Nanobody substitutions against a Chromatiaceae DUF2934 domain-containing protein

The target, a DUF2934 domain-containing protein from Chromatiaceae: MTAETFTVTSPNAEERHSMIAVAAYFLAEQRGFLPGEAERDWELAEHQIECMLERLRQAGKPTEGLSATDIRNALRLLSD

The starting nanobody binder, numbered sequentially rather than by an antibody scheme: EVQLQASGGGLVQPGGSLRLSCAASGIIFELVRMSWYRQAPGKQREVVATILGPSYTEYQDSVEGRFTISRDMAKNTVYLQMNSLKPEDTAVYFCNAVERARDWNSYWGQGTQVTVSS

In silico complex, binder last:
């Protein structure tokens, strides 16, 4: 019996933007919304979301249907 | 600057429904978080529902399953559909928005009264 083929779909650009925006908000919240850092919050969020998505792909887990809690958890695992 | 105008409150019987609206206007870059808060007499203002981006939602336990937050991205409007209303939901409801621009900015609307009584 052949194993079922699992196709992992990547988020489209709109979905990716939305995840990044959520992550950027959470990072800004953790910093206490210090002024002048919104661009850096966004840039870090982009990196963290790409890392989260890659970990899911490597684990064979879906990348759609993620919740805000899933994003918060990913940020905690990746925090420096 | 972003201005928020909340509306849709009123008097309703227990078990009834209301839909609150909060329209954002002014110079808007990106509203990343929109939320509904409520404040009952003698109590602290508490968050009821939050929407991050177009569809990432979070709810207070006491309203989950009864209230639904949503937004119309084109109209810069957030909604709170309130079903199965209880007297405990009686409060002034406020909308809040967090914008990402050069800085993170937060804005509040004026409240709209919701009264649930028989």
């Amino acid at each position: 019996m052949t194993a079922e083929t699992f196709t992992v779909t990547s988020p489209n650009a709109e979905e990716r933007h939305s995840m990044i925006a959520v992550a950027a908000y959470f990072l800004a919240e953790q910093r206490g919304f210090l002024p002048g850092e919104a661009e850096r919050d966004w840039e870090l969020a982009e990196h963290q979301i790409e890392c989260m998505l890659e970990r899911l792909r490597q684990a064979g887990k879906p990348t759609e249907g993620l919740s805000a809690t899933d994003i918060r958890n990913a940020l905690r695992l990746l925090s420096d | 600057e972003v201005q928020l105008q909340a509306s849709g409150g009123g008097l309703v019987q227990p078990g009834g429904s209301l839909r609150l609206s909060c329209a954002a206007s002014g110079i808007i870059f990106e509203l990343v978080r929109m939320s509904w808060y409520r404040q009952a007499p003698g109590k602290q203002r508490e968050v009821v529902a939050t929407i991050l981006g177009p569809s990432y939602t979070e709810y207070q336990d006491s309203v989950e399953g009864r209230f639904t937050i949503s937004r119309d991205m084109a109209k810069n409007t957030v909604y709170l559909q309130m079903n199965s209303l209880k007297p405990e939901d009686t409060a002034v409801y406020f909308c809040n928005a967090v914008e990402r621009a050069r800085d993170w900015n937060s804005y509040w609307g004026q409240g709209t009264q919701v009264t649930v009584s028989s």

All structures and effects described here were computed, and none was confirmed by experiment.

The first candidate carried G53→R in the binder's CDR2, which I read as a large loss for predicted binding. G53 had only grazed target V22, and with arginine the model found no reliable bound arrangement. Glycine has no side chain and allows unusual backbone angles, so a long, charged replacement may have crowded the target helix or distorted the loop. The starting design remained the running best.

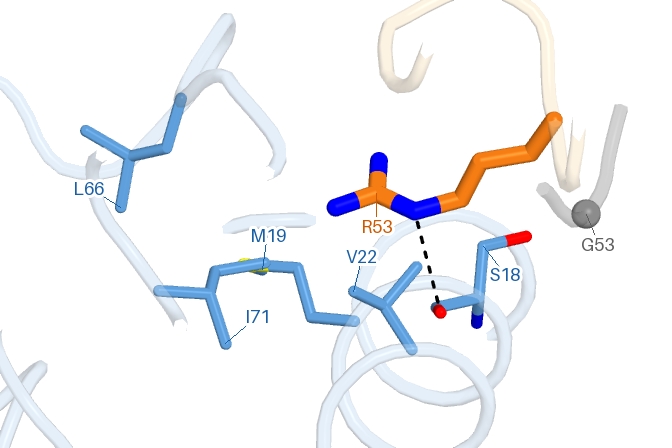
G53→R beside target S18, M19, V22, L66 and I71, with the old residue in gray, the new one in orange and the target's residues in blue. Dashes in these pictures mark polar contacts in a single prediction; the text counts only contacts that most of the models share.

According to the prediction, V98→D/A101→Y in CDR3 made the binder much worse at holding the target. V98 had rested against target Y25, while A101 had only brushed target A38. The candidate could not be placed with confidence. A carboxylate against an aromatic ring is a plausible cause, though the bulk added at 101 could also have contributed.

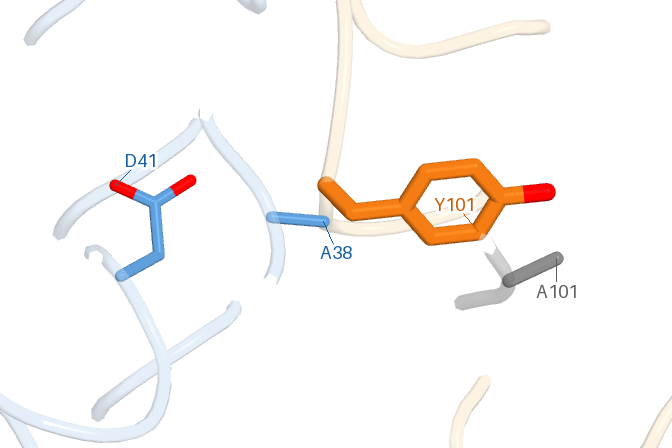
A101→Y near target A38 and D41, with the variant laid onto the earlier design's pose.

The G53→R/P54→T/W104→K candidate was modelled as binding far more weakly, with no dependable pose. P54 had leaned on target S18. W104 had lain among target A24, Y25, A28, F33 and A38 and hydrogen-bonded to target D41, a largely nonpolar site that lysine would be expected to fill poorly. However, G53→R had been enough to unsettle the complex alone, so the other substitutions could not be judged.

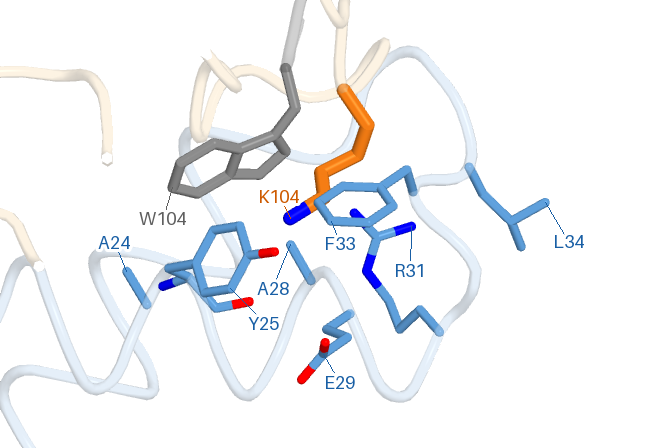
W104→K near target A24, Y25, A28 and F33, with the variant laid onto the earlier design's pose.

Y56→T, in CDR2, pushed predicted binding sharply downward. The tyrosine had stretched from target S18 and V22 across to target S67, A68 and I71, and with threonine the placement became uncertain. A short, branched, partly polar side chain probably could not cover that patch.

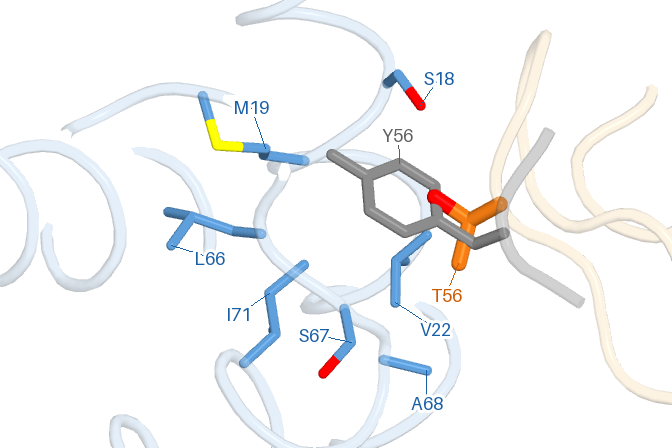
Y56→T among target S18, M19, V22, S67, A68 and I71.

As I read it, Y56→H was a loss for predicted binding, though a milder one. The binder still docked, but histidine kept only the contact with target A68. Its smaller, more polar ring seemed a poor match for the hydrocarbon side chains of target V22 and I71.

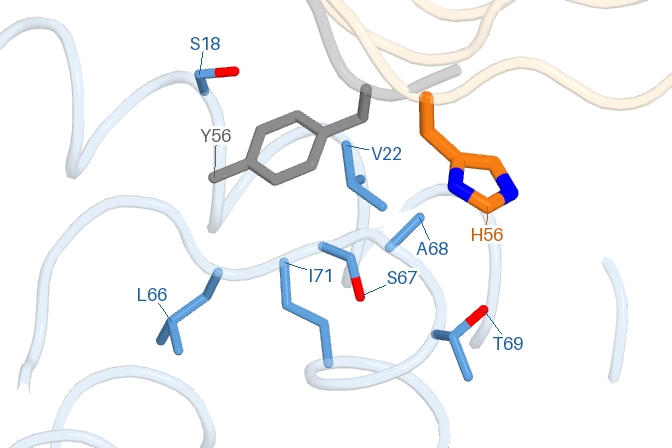
Y56→H among target S18, V22, S67, A68 and I71.

In the prediction, L31→I/V98→D left the binder much less able to hold the target, and no credible complex emerged. L31, in CDR1, had made no consistent contact, and isoleucine was a conservative replacement. That pointed toward the charge introduced beside target Y25, although V98→D was not tested alone.

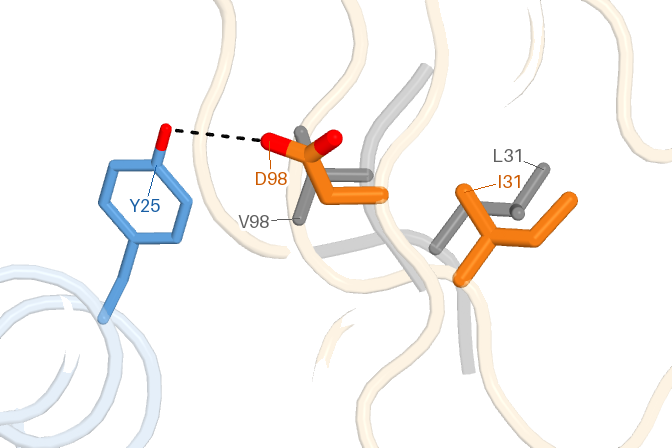
L31→I/V98→D, shown with target Y25.

The V32→L/G53→Q/R100→L candidate was computed to bind far worse. Its substitutions, one in each CDR, replaced residues that had touched target A21, V22 (barely) and W42, respectively. Without a trustworthy pose there were no new contacts to examine. The result fitted the idea that position 53 had little room, but did not isolate it.

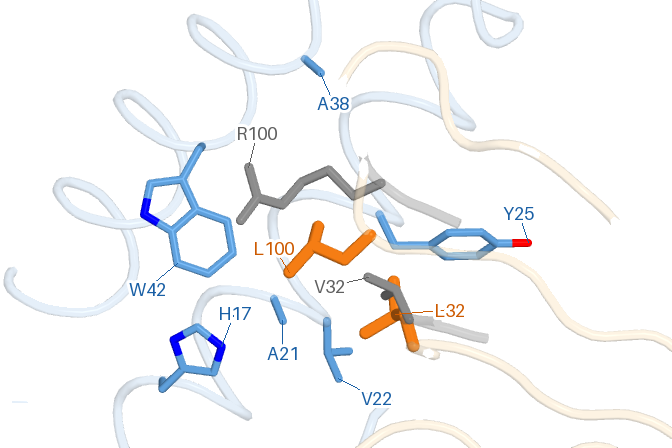
V32→L/R100→L near target H17, A21, V22, Y25, A38 and W42.

P54→L/Y56→F/R100→Y moved predicted binding upward. L54 kept the contact with target S18, added a backbone hydrogen bond to it and reached target E14. Unlike proline, leucine has a backbone NH and leaves the loop freer to adjust. F56, lacking the tyrosine hydroxyl, gave up target S18 but picked up target M19 and L66 while keeping the rest of its patch. Y100 lay against target W42, as arginine had, and also covered target A38. Added nonpolar contact may explain the gain, but no single substitution could be credited. All three were carried forward as the running best.

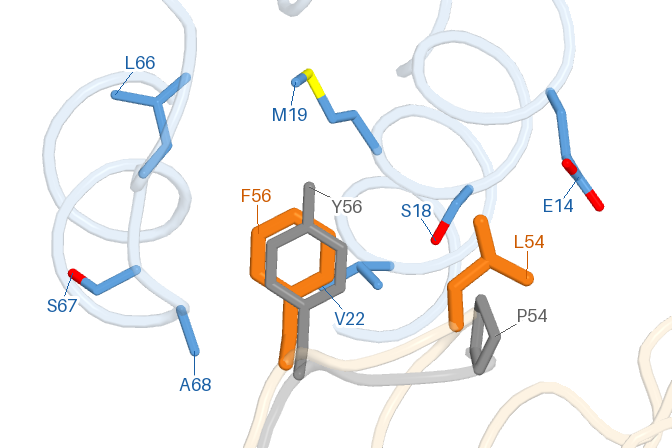
P54→L/Y56→F near target E14, S18, M19, V22, L66, S67 and A68.

To my reading, E58→Y at the end of CDR2 was a setback for predicted binding. Glutamate had touched target A68 and formed a salt bridge with target R72. Tyrosine preserved only the A68 contact, which suggested that the charge pairing was worth more here than a ring.

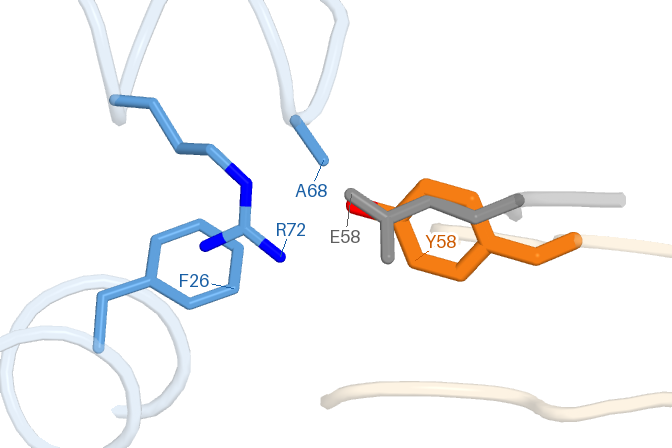
E58→Y beside target F26, A68 and R72.

The model had V32→Y/L54→Y making the binder much worse at holding the target. V32 had sat against target A21, and L54 against target E14 and S18, all along one helix. With tyrosines in their place, the binder had no well-defined position. Either ring may have been too bulky so close to the helix.

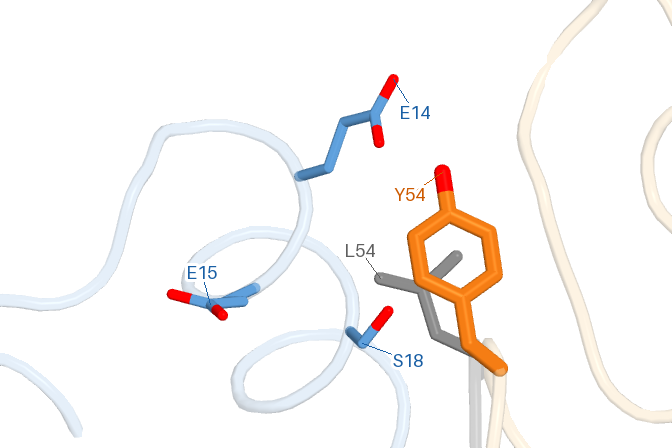
L54→Y beside target E14, E15 and S18.

The F56→L candidate was predicted to bind better and became the running best. Leucine touched target V22 and S67, giving up the phenylalanine's contacts with target M19, L66, A68 and I71, so the contacts did not explain the gain. Taken with the threonine and histidine results, it suggested that this position needed a fairly large hydrophobic side chain, but not necessarily a ring.

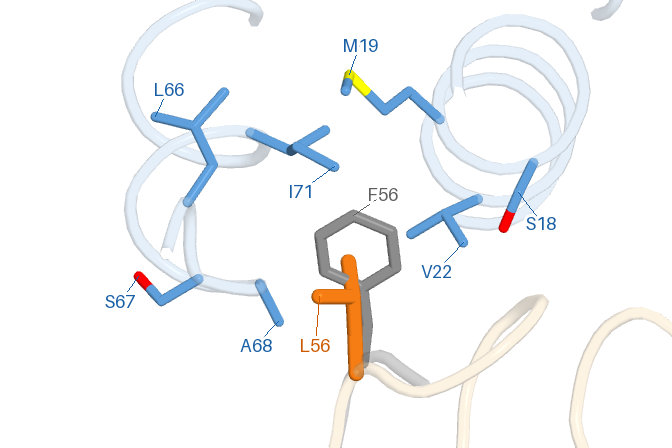
F56→L among target S18, M19, V22, L66, S67, A68 and I71.

V98→D/Y100→R drove expected binding steeply downward and left the pose unresolved. The substitutions replaced the valine on target Y25 and the tyrosine on target A38 and W42. Arginine at 100 had docked well enough in the starting design, whereas every candidate with D98 had lost its pose, so the aspartate was the likelier cause.

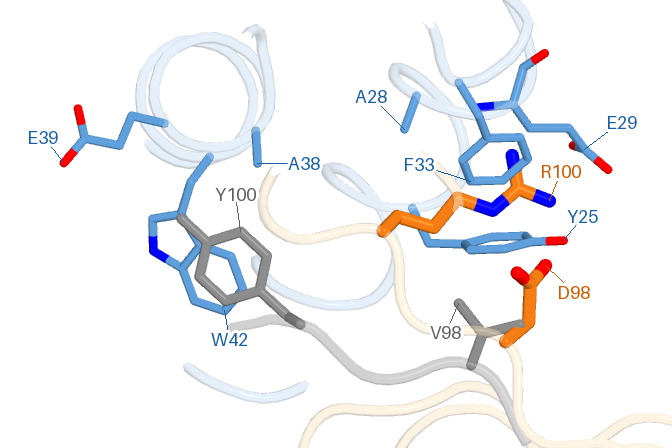
V98→D/Y100→R near target Y25, A28, F33, A38 and W42, with the variant laid onto the earlier design's pose.

I read L52→Y/L54→S, both in CDR2, as a gain for predicted binding. L52 had packed against target V22, Y25 and F26. Tyrosine kept V22 and Y25, traded F26 for target A21, and hydrogen-bonded to target R72, with a backbone hydrogen bond to target S18 as well. S54 lost the leucine's packing on target E14 and S18 but retained the backbone bond to S18.

Nearby contacts shifted too. Binder S55 gained backbone and side-chain hydrogen bonds to target S18, binder V32 moved from target A21 to target W42, and binder R33 lost its hydrogen bond to target Y25. The loop appeared to have settled into a polar network around S18, though the two substitutions' shares could not be separated. Both were kept in the new running best.

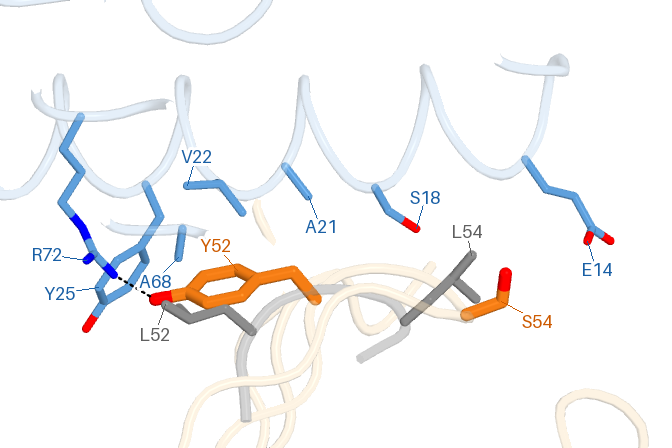
L52→Y/L54→S near target E14, S18, A21, V22, Y25 and R72.

According to the model, E58→Q/Y100→H weakened the binder's hold on the target. Glutamine still touched target A68, but the salt bridge to target R72 became a hydrogen bond. H100 stayed on target A38 and W42 and added a hydrogen bond to the A38 backbone. Elsewhere, binder Y52 reached target A68 and binder S54 engaged target E14, while binder S55 lost its backbone bond to target S18 and binder L56 lost the contact it had by then made with A68. Losing the charge at 58 was a plausible cause, in line with E58→Y, but the smaller ring at 100 may also have mattered.

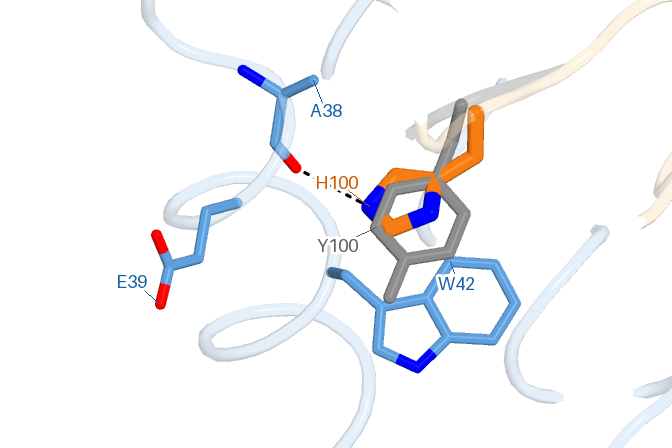
Y100→H beside target A38, E39 and W42.

The V32→I/L56→M candidate bound less well in the prediction. I32 kept target W42 and added target A21. In the running best, L56 lay on target S18, M19, V22 and A68, and methionine exchanged A68 for target S67 and I71. These contacts offered no clear reason for the decline. Extra bulk at 32 or methionine's greater flexibility might have been responsible.

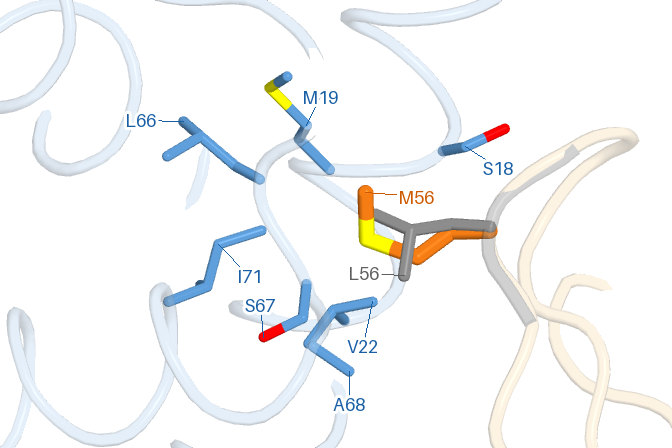
L56→M among target S18, M19, V22, S67, A68 and I71.

Y52→S/S55→V sent predicted binding a long way down. S52 kept the backbone bond to target S18 and the contact with target V22, but lost target A21, Y25 and the hydrogen bond to target R72. V55 touched target E14 and E15 and kept its backbone bond to S18, but had no hydroxyl for the side-chain bond. Binder S54 gained a hydrogen bond to target E14, and binder L56 slipped off target A68. Removing the ring and placing a nonpolar group beside acidic residues could each have been costly.

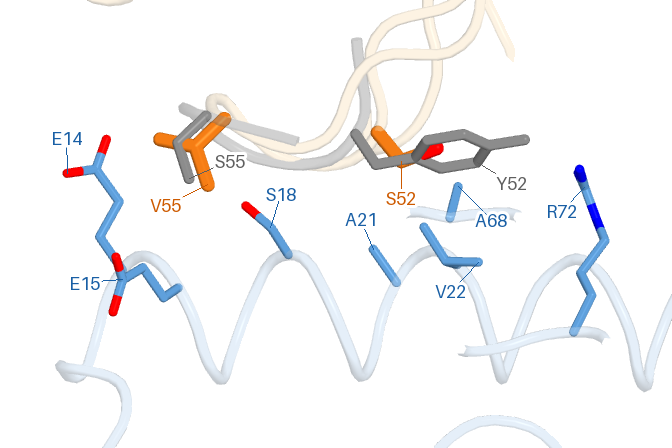
Y52→S/S55→V near target E14, E15, S18, A21, V22 and R72.

By my reading, S55→G/V98→I/W104→Y was a large loss for predicted binding, and the model could not settle on a complex. Glycine removed the hydroxyl that had bonded to target S18, isoleucine added bulk against target Y25, and tyrosine replaced the broader indole that had spanned target A24, Y25, A28, F33, A38 and D41. Any of these might have contributed, and the running best was unchanged.

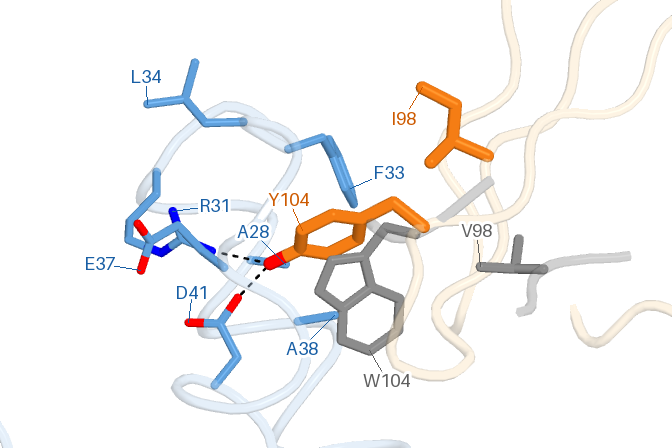
V98→I/W104→Y near target A28, F33, L34, A38 and D41.

The best design overall differed from the start by L52→Y/P54→S/Y56→L/R100→Y. It was predicted to bind far better than the starting nanobody, with a confidently modelled interface.

Its sequence: EVQLQASGGGLVQPGGSLRLSCAASGIIFELVRMSWYRQAPGKQREVVATIYGSSLTEYQDSVEGRFTISRDMAKNTVYLQMNSLKPEDTAVYFCNAVEYARDWNSYWGQGTQVTVSS

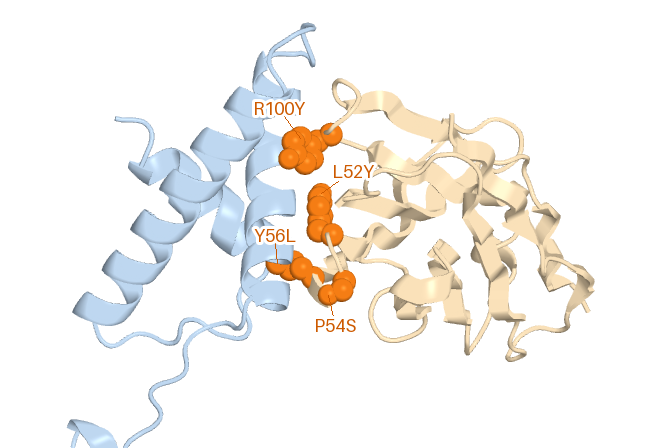
The whole final complex, with the target in pale blue, the binder in pale orange and the side chains that differ from the start as orange spheres.

For this target, the predictions favored a CDR2 that combined hydrophobic packing with specific polar contacts along the helix bearing target S18 and V22. That meant tyrosine at binder position 52 to cover target A21, V22 and Y25 and reach target R72, and serines at 54 and 55 to hydrogen-bond with target S18. They also favored glycine at 53, leucine at 56 against target M19, V22 and A68, and an acidic residue at 58 to pair with target R72.

In CDR3, the favored design had a small nonpolar V98 on target Y25, an aromatic Y100 on target A38 and W42, and W104 in the site between target Y25, F33 and D41. Support for these came from contacts and combined substitutions only. Binder E30 on target H17, R33 on target Y25 and D103 on the target's P35 and G36 completed the interface but were never varied.

The predictions weighed most directly against arginine at binder position 53, threonine or histidine at 56, and replacing the charge at 58 with tyrosine. Less directly, they disfavored aspartate at 98, anything larger than valine at 32, and giving up Y52, S55 or W104. They did not consistently reward additional contacts, so matching the size and polarity of each site looked like the better guide.